# Mutating a nanobody against a PadR domain protein

The target was Transcription regulator PadR N-terminal domain-containing protein.

Target sequence, possibly a single domain: MNGKISSDLLRGHTDTIVLKILMDGDSYGYEIYKKIIEKSEGVYELKEATLYSSFRRLEKDGNIISYWGDETLGGRRKYYKITPLGEDVYNLNKHDWEFAKKIIDKLL

Starting nanobody, numbered sequentially rather than by an antibody scheme: EVQLVESGGGVVQPGGSLRLSCVASRIITLSEYIAWYRQTPGNQRDWLATIARGGDATYADSVKGRFTVSRDNAKNTVYLQMNSLRPEDTALYYCRDLLLDYWGQGTLVTVSS

Modelled complex:
Amino acid sequence: MNGKISSDLLRGHTDTIVLKILMDGDSYGYEIYKKIIEKSEGVYELKEATLYSSFRRLEKDGNIISYWGDETLGGRRKYYKITPLGEDVYNLNKHDWEFAKKIIDKLL
Amino acid sequence: EVQLVESGGGVVQPGGSLRLSCVASRIITLSEYIAWYRQTPGNQRDWLATIARGGDATYADSVKGRFTVSRDNAKNTVYLQMNSLRPEDTALYYCRDLLLDYWGQGTLVTVSS
């Protein structure tokens, strides 16, 4: 049964992953969700509720902003855009991850 | 030498169906995540679907609603049911054990009008 990624291993990374996707361009919620699923080849178990909680937290903290896009079939879409503060948070979080990985690799 | 074997490919008309199988050799047990991919000449392999040992499946948008993945852990086998096939589904189809990074040799599916 080995090989399943535990929820504890995934905890705390959703915000950084969202920021990374938004560094590649503005996007909307369901598109971000789909990109995470496809980039992880379905292995990153992500509930939509977890993702939307991440959006609220990131916006509250000033790391992203939202705006309404052009009208489409089914109404207007809420787009997210990373802020300069959000870019700084991403870079710090990535650096911290790389350091933690290095230390954990020494202990394993 | 080959750790996974795909089968069930063939020639079908548009709108048709095929069921692919991916069987692990008896020297390995399929891990938690098994995925299906397809590849056309000159292109990268495209991820299609992943199934967990518990049966939960996730699909790429391009095949959602038309393809269904399932697994029989007792037989060490994963299946891909492909319905409503289109000419653009023509490809070599591979299964992969994501933890062990084992691939099969592929099975060819041709959808011709």

All structures and binding outcomes here are computed predictions, untested by experiment.

## Binder residues facing the target's Glu41–Glu45 loop

The first variant combined Glu32Tyr, Tyr33Phe and Leu98Tyr. In the binder's CDR1, Glu32 had rested on target Gly3 and Lys4, while Tyr33 had touched target Lys4 and Val43 and hydrogen-bonded to Glu45. Leu98, in CDR3, had grazed target Glu41 and Val43. The variant underperformed in silico. It had no reliable pose, so contacts could not explain why.

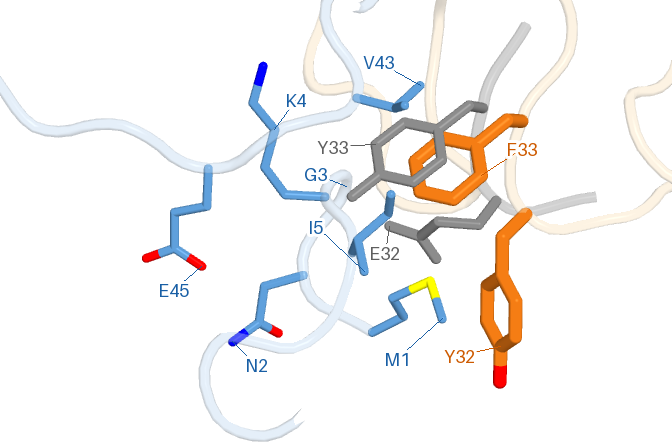
Tyr33Phe and Glu32Tyr near target Gly3, Lys4, Val43 and Glu45, with old side chains gray, new ones orange and target residues blue. Here and below, any dashes link polar atoms that lie close in one sampled model; the text counts only contacts that most of the models share.

Thr58Pro, Arg96Gln and Leu98Phe changed a CDR2 contact with target Gly42, a CDR3 salt bridge to target Glu41, and the loosely engaged leucine. This came out behind the starting sequence in the prediction. No dependable pose emerged; lost charge pairing or backbone strain from proline could have contributed.

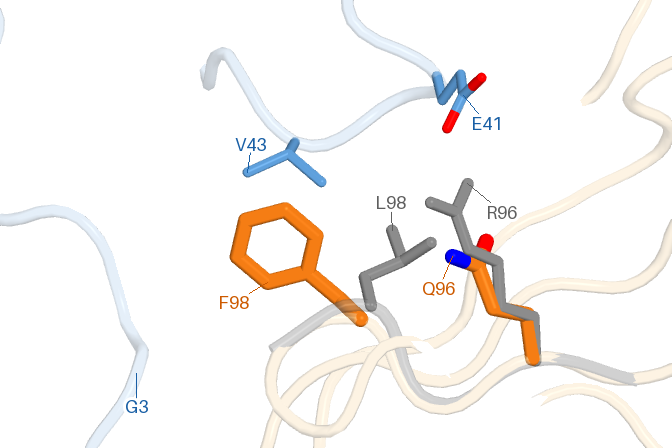
Leu98Phe and Arg96Gln, overlaid on the parent's pose, near target Gly3, Glu41 and Val43.

Arg96Tyr alone replaced the salt-bridge partner of target Glu41. By the model, this variant was less likely to bind. Its placement was uncertain, but the result suggested that Glu41 favored a positive partner here.

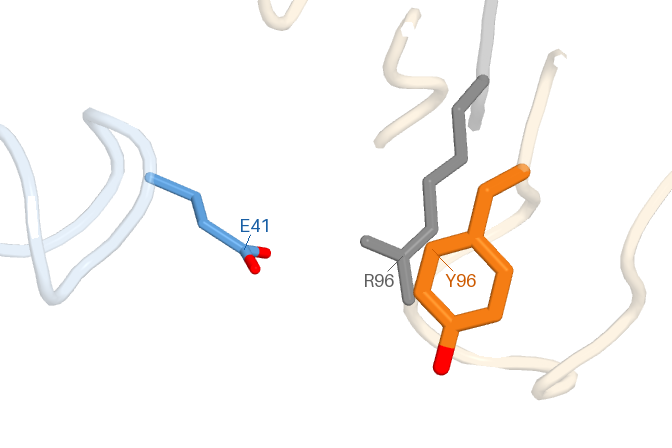
Arg96Tyr beside target Glu41.

Tyr33Lys and Leu98Lys put positive charges where the old residues had met target Val43 and the nearby glutamates. Predicted binding diminished, with no convincing pose. Perhaps added charge could not replace nonpolar packing around Val43.

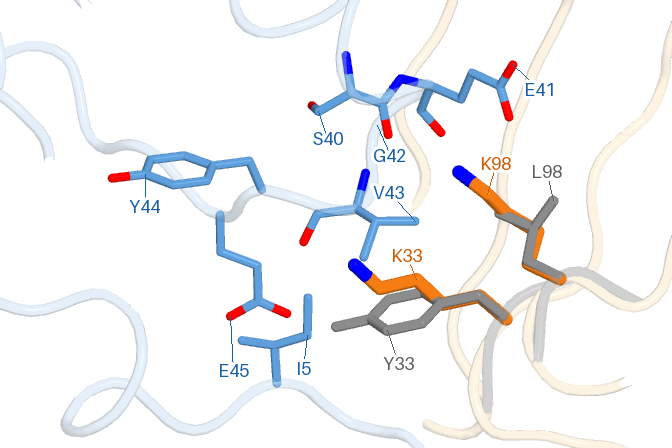
Tyr33Lys and Leu98Lys, overlaid on the parent's pose, near target Glu41, Val43 and Glu45.

Tyr33Asn and Thr50Asp replaced the ring on target Val43 and a CDR2 threonine that had hydrogen-bonded to the backbone of target Glu41. The pair underperformed in silico, leaving the start as the parent sequence. The pose was unresolved, though aspartate would plausibly be unwelcome beside an acidic loop.

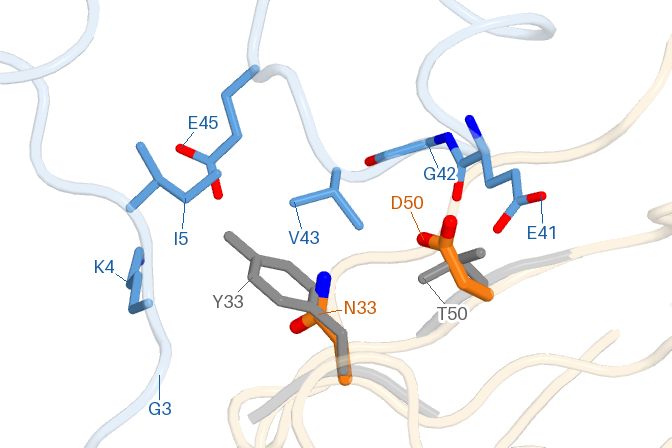
Tyr33Asn and Thr50Asp, overlaid on the parent's pose, near target Glu41, Val43 and Glu45.

Tyr33Phe, Leu98Tyr and Leu99Tyr altered the two residues near target Val43 and a CDR3 leucine lying against target Gly3. This variant came out ahead in the prediction and became the parent sequence. Tyr98 hydrogen-bonded to target Glu41 and packed against it and Val43, Phe33 lay on Val43 and Glu45, and Tyr99 stayed on Gly3. Binder Glu32 gained a backbone hydrogen bond with target Asn2 but sat near the like charge of Glu45, while binder Trp47 and Thr58 lost some packing. Tyrosine's ring and hydroxyl seemed suited to neighboring valine and glutamate, although no mutation was isolated.

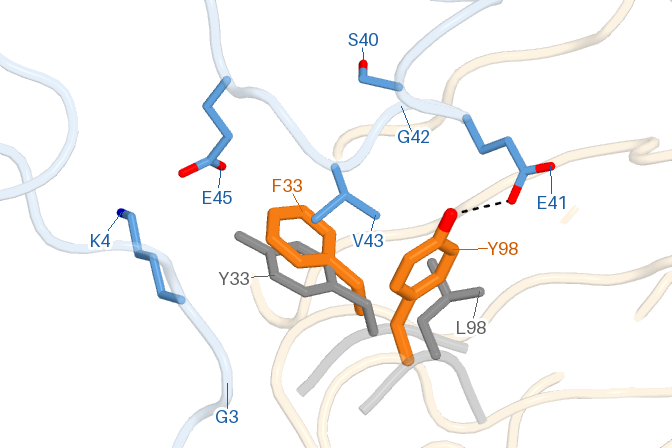
Tyr33Phe and Leu98Tyr near target Glu41, Val43 and Glu45.

## The target's N-terminus and Glu45

Tyr99Val removed the ring resting on target Gly3. The prediction was essentially unchanged, and the parent kept Tyr99. Valine touched target Met1 and Gly3, and binder Phe33 reached Lys4, perhaps offsetting the loss of the backbone bond to Asn2.

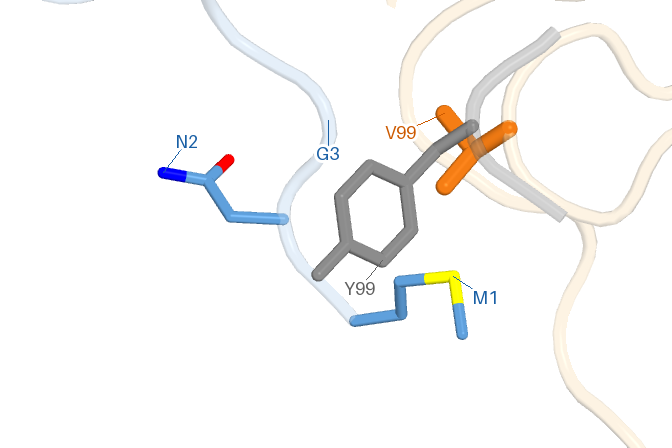
Tyr99Val beside target Met1, Asn2 and Gly3.

Phe33Tyr, Tyr98His and Tyr99Phe exchanged the rings contacting target Val43, Glu41 and Gly3 for other rings. The model rated this less likely to bind and could not place it reliably. Aromatic character alone was apparently insufficient.

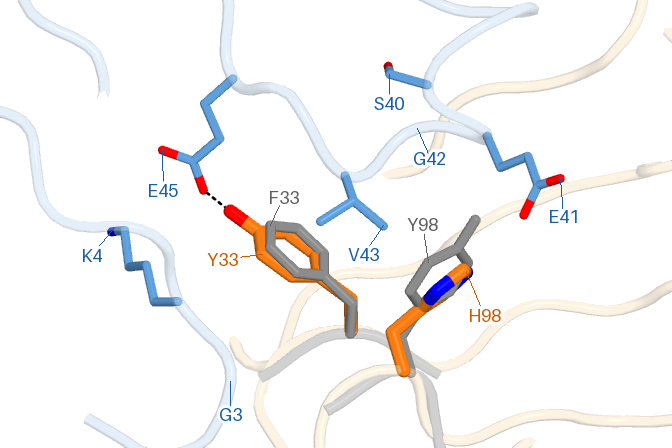
Phe33Tyr and Tyr98His near target Glu41, Val43 and Glu45.

Glu32Tyr changed the glutamate lying on target Gly3 and Lys4, close to Glu45. It was predicted to boost binding and was carried forward. Tyr32 kept the backbone bond to target Asn2, extended its packing to Met1, and hydrogen-bonded to Lys4 and Glu45. Relief of charge repulsion and broader packing probably both helped. This sequence differed from the first variant only in having Tyr99 instead of Leu99, so position 99 mattered in this background.

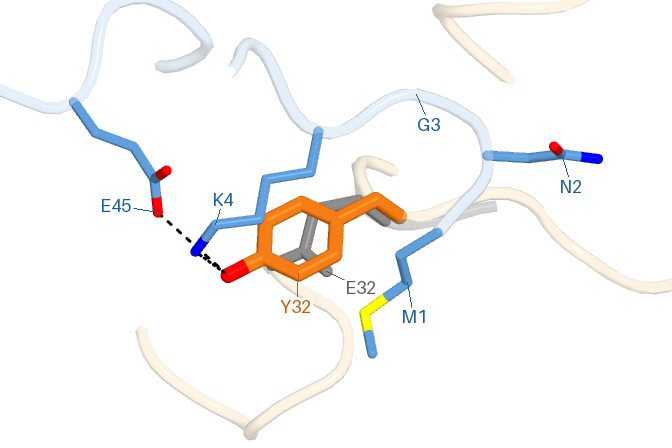
Glu32Tyr among target Met1, Asn2, Gly3, Lys4 and Glu45.

Ala52Asn and Asp56Lys both fell in CDR2, where Ala52 had brushed target Glu45 and Asp56 had no lasting contact. The variant outperformed the parent sequence in silico and replaced it. Asn52 hydrogen-bonded to Glu45, Lys56 found no steady partner, and binder Tyr32 lost its hydrogen bond to target Lys4. The new amide donor was a plausible cause, but the charge reversal might also have helped from a distance.

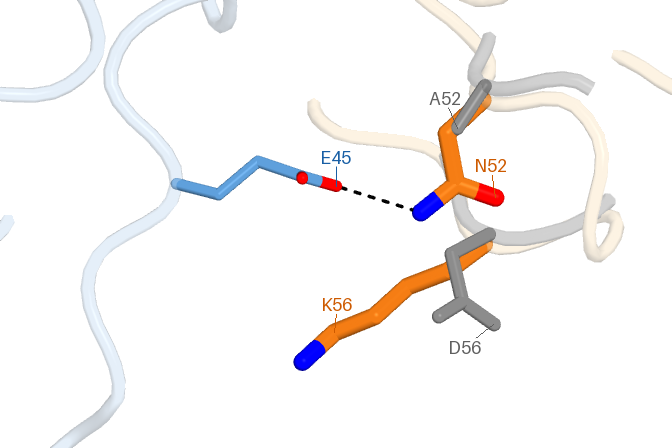
Ala52Asn and Asp56Lys with target Glu45.

Ser31Gly and Phe33Leu replaced a CDR1 serine skimming target Asn2 and the ring on target Val43 and Glu45. The pair fell far behind in the prediction, without a trustworthy pose. A floppier loop or the loss of flat packing surface could have been responsible.

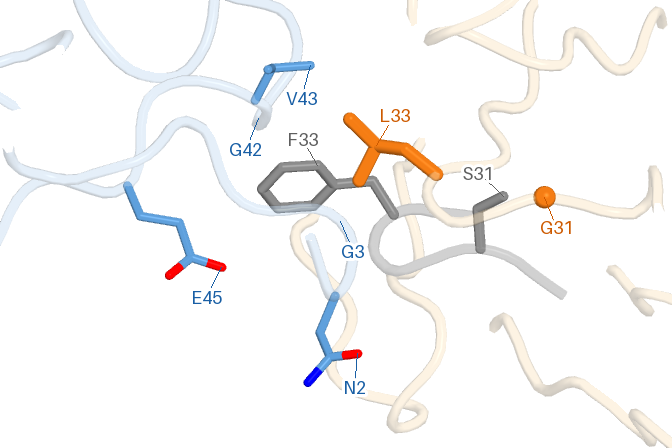
Phe33Leu and Ser31Gly near target Asn2, Val43 and Glu45.

## CDR3 positions 98 and 99

Tyr98Phe and Tyr99Trp removed the hydroxyl bonded to target Glu41 and enlarged the ring that by now touched target Asn2 and Gly3. The variant underperformed in silico. Phe98 retained only Val43 while Trp99 kept the existing contacts, pointing tentatively to the lost Glu41 interaction.

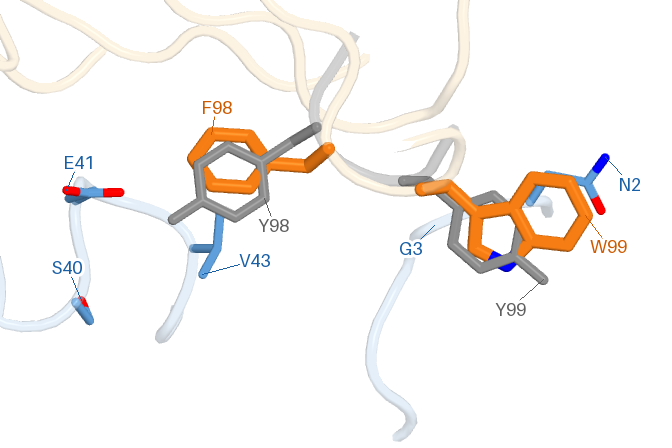
Tyr98Phe and Tyr99Trp near target Asn2, Gly3, Glu41 and Val43.

Tyr98Leu and Tyr99Lys removed both rings from those same contacts. By the model, binding became far less likely. Leu98 hardly reached target Glu41 or Val43, and binder Tyr32 lost hold of target Glu45. A new hydrogen bond from Lys99 to target Asn2 evidently did not compensate.

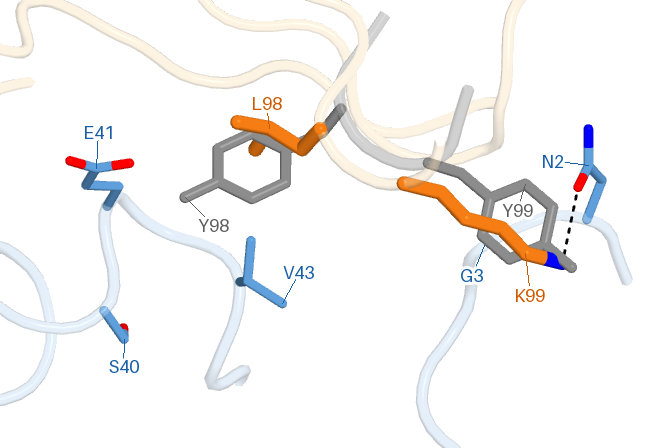
Tyr99Lys and Tyr98Leu near target Asn2, Gly3, Glu41 and Val43.

Tyr98Met and Tyr99Leu substituted nonpolar chains for the same tyrosines. Predicted binding diminished. Met98 touched target Val43 but not Glu41, Leu99 stayed on Asn2 and Gly3, and binder Tyr32 again lost Glu45. Hydrophobic contact alone seemed a poor substitute for engaging the glutamates.

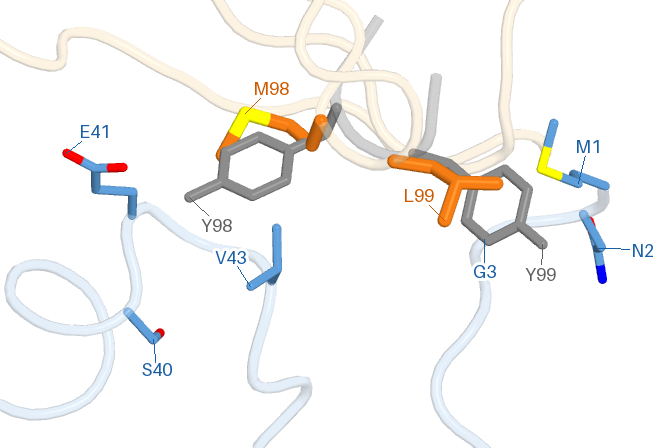
Tyr98Met and Tyr99Leu near target Asn2, Gly3, Glu41 and Val43.

## CDR2 and the neighboring loops

Thr58Tyr and Leu100Asn changed a CDR2 threonine, now resting on the target's helical Ile37, and a CDR3 leucine without steady contact. The variant came out ahead in the prediction and became the parent sequence. Tyr58 spanned target Ile37, Gly42 and Glu45 and hydrogen-bonded to Glu45, which binder Tyr32 released. Asn100 had no steady contact, so tyrosine's longer reach was the likelier explanation, though it was not tested alone.

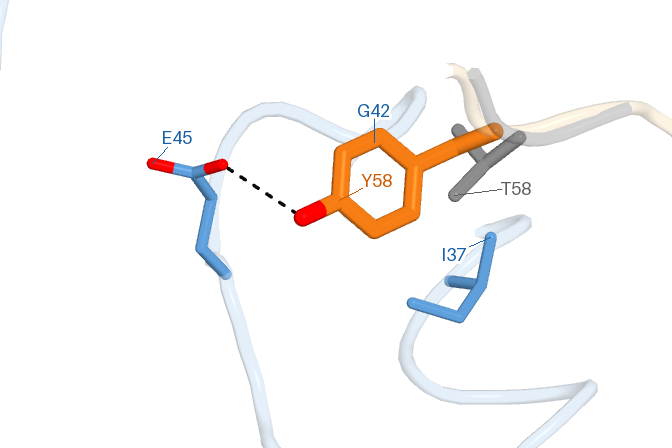
Thr58Tyr beside target Ile37, Gly42 and Glu45.

Phe33Gln, Tyr98Gln and Tyr99Leu replaced the rings around target Val43 and the one on Asn2 and Gly3. This underperformed badly in silico, and no credible pose remained. Flexible amides may have been unable to reproduce the rings' packing.

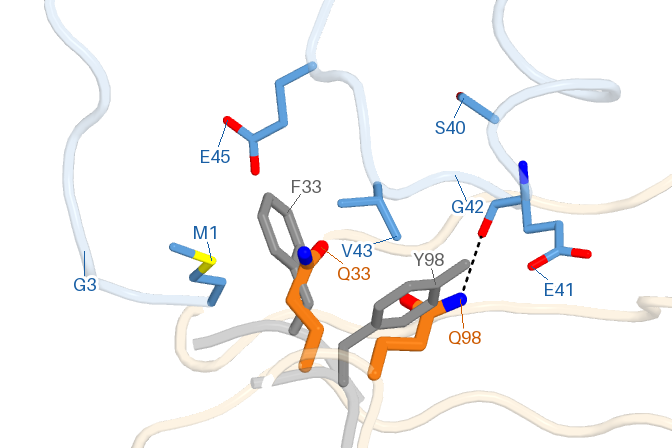
Phe33Gln and Tyr98Gln near target Glu41, Val43 and Glu45.

Phe33Tyr, Tyr58Thr and Tyr98Leu returned three residues contacting the target's Glu41–Glu45 loop to their starting identities. Predicted binding diminished sharply. Tyr33 touched target Gly3 and Val43, Thr58 kept only Gly42, and Leu98 merely grazed Glu41 and Val43. Losing hydrogen bonds to both glutamates probably contributed.

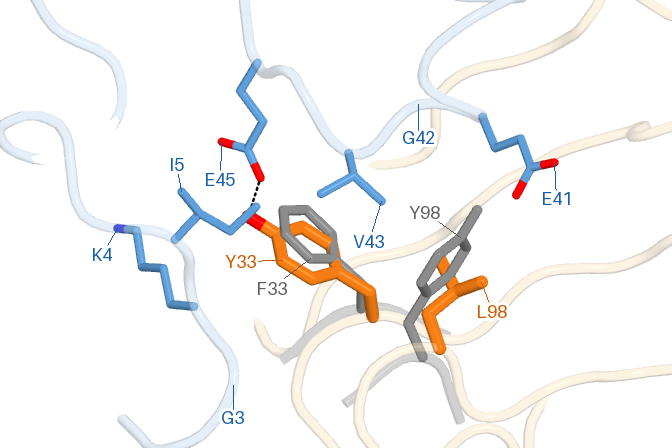
Phe33Tyr and Tyr98Leu near target Gly3, Glu41, Val43 and Glu45.

Ile28Val shortened a CDR1 residue with no lasting target contact. It came out about level in the prediction and was not kept. Valine made no steady contact either, which likely explained the indifference.

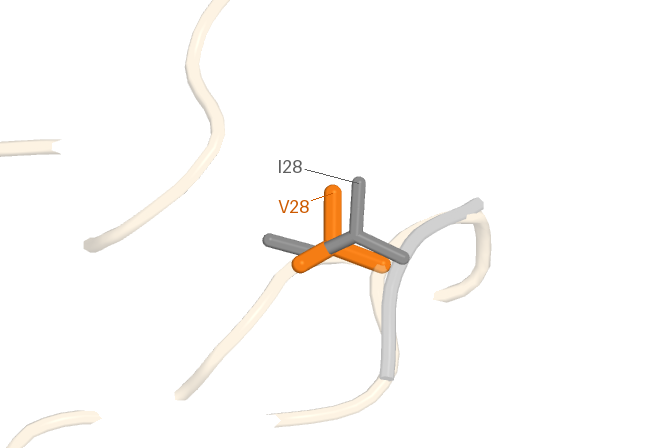
Ile28Val, with no target residue close enough to be drawn.

Arg53Ile and Tyr98Leu replaced a CDR2 arginine lying on target Met1 and the tyrosine bonded to target Glu41. The model judged the variant less likely to bind. Ile53 kept Met1, whereas Leu98 only brushed Val43. Binder Tyr32 regained hydrogen bonds to target Lys4 and Glu45, apparently without making up the difference.

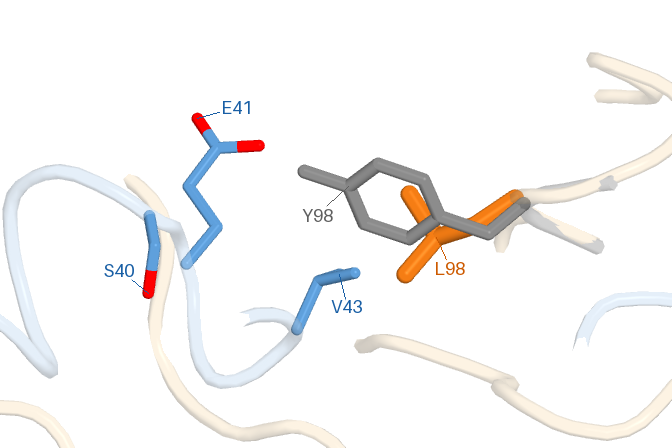
Tyr98Leu beside target Ser40, Glu41 and Val43.

## The whole interface

The best design carried Glu32Tyr, Tyr33Phe, Ala52Asn, Asp56Lys, Thr58Tyr, Leu98Tyr, Leu99Tyr and Leu100Asn. It came out far ahead of the start in the prediction, with moderate confidence in its modelled interface.

Final sequence: EVQLVESGGGVVQPGGSLRLSCVASRIITLSYFIAWYRQTPGNQRDWLATINRGGKAYYADSVKGRFTVSRDNAKNTVYLQMNSLRPEDTALYYCRDYYNDYWGQGTLVTVSS

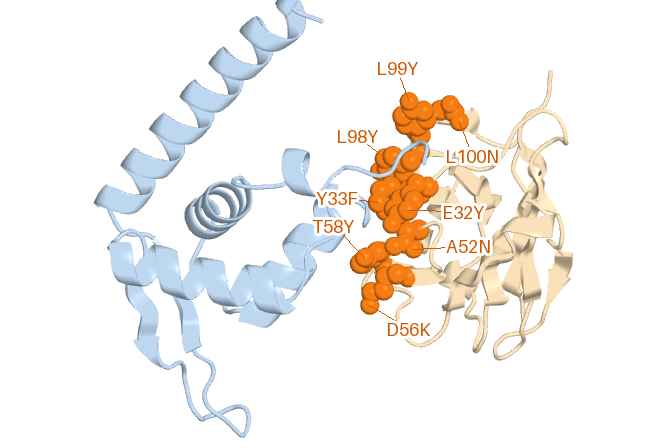
The final complex, with the target pale blue, the binder pale orange and side chains that differ from the start as orange spheres.

The predictions favored surrounding the target's acidic Glu41–Glu45 loop with rings and hydrogen-bond donors. Target Glu41 paired with binder Arg96, Tyr98 and framework Tyr37, while binder Trp47 and Thr50 held its backbone. Binder Phe33 and Tyr98 covered target Val43, and Asn52 and Tyr58 supplied donors for target Glu45. Along the target's helix, Lys34 formed a salt bridge with binder Asp61 and Tyr30 a hydrogen bond with binder Lys64, though no framework position was varied.

At the target's N-terminus, the model preferred tyrosine to glutamate at binder position 32. Position 99 suited tyrosine, with valine about equal in the one background tried.

The predictions argued against replacing Arg96 and, on evidence from combined mutations only, against removing the ring at 33, replacing Tyr98 or placing an acid at 50.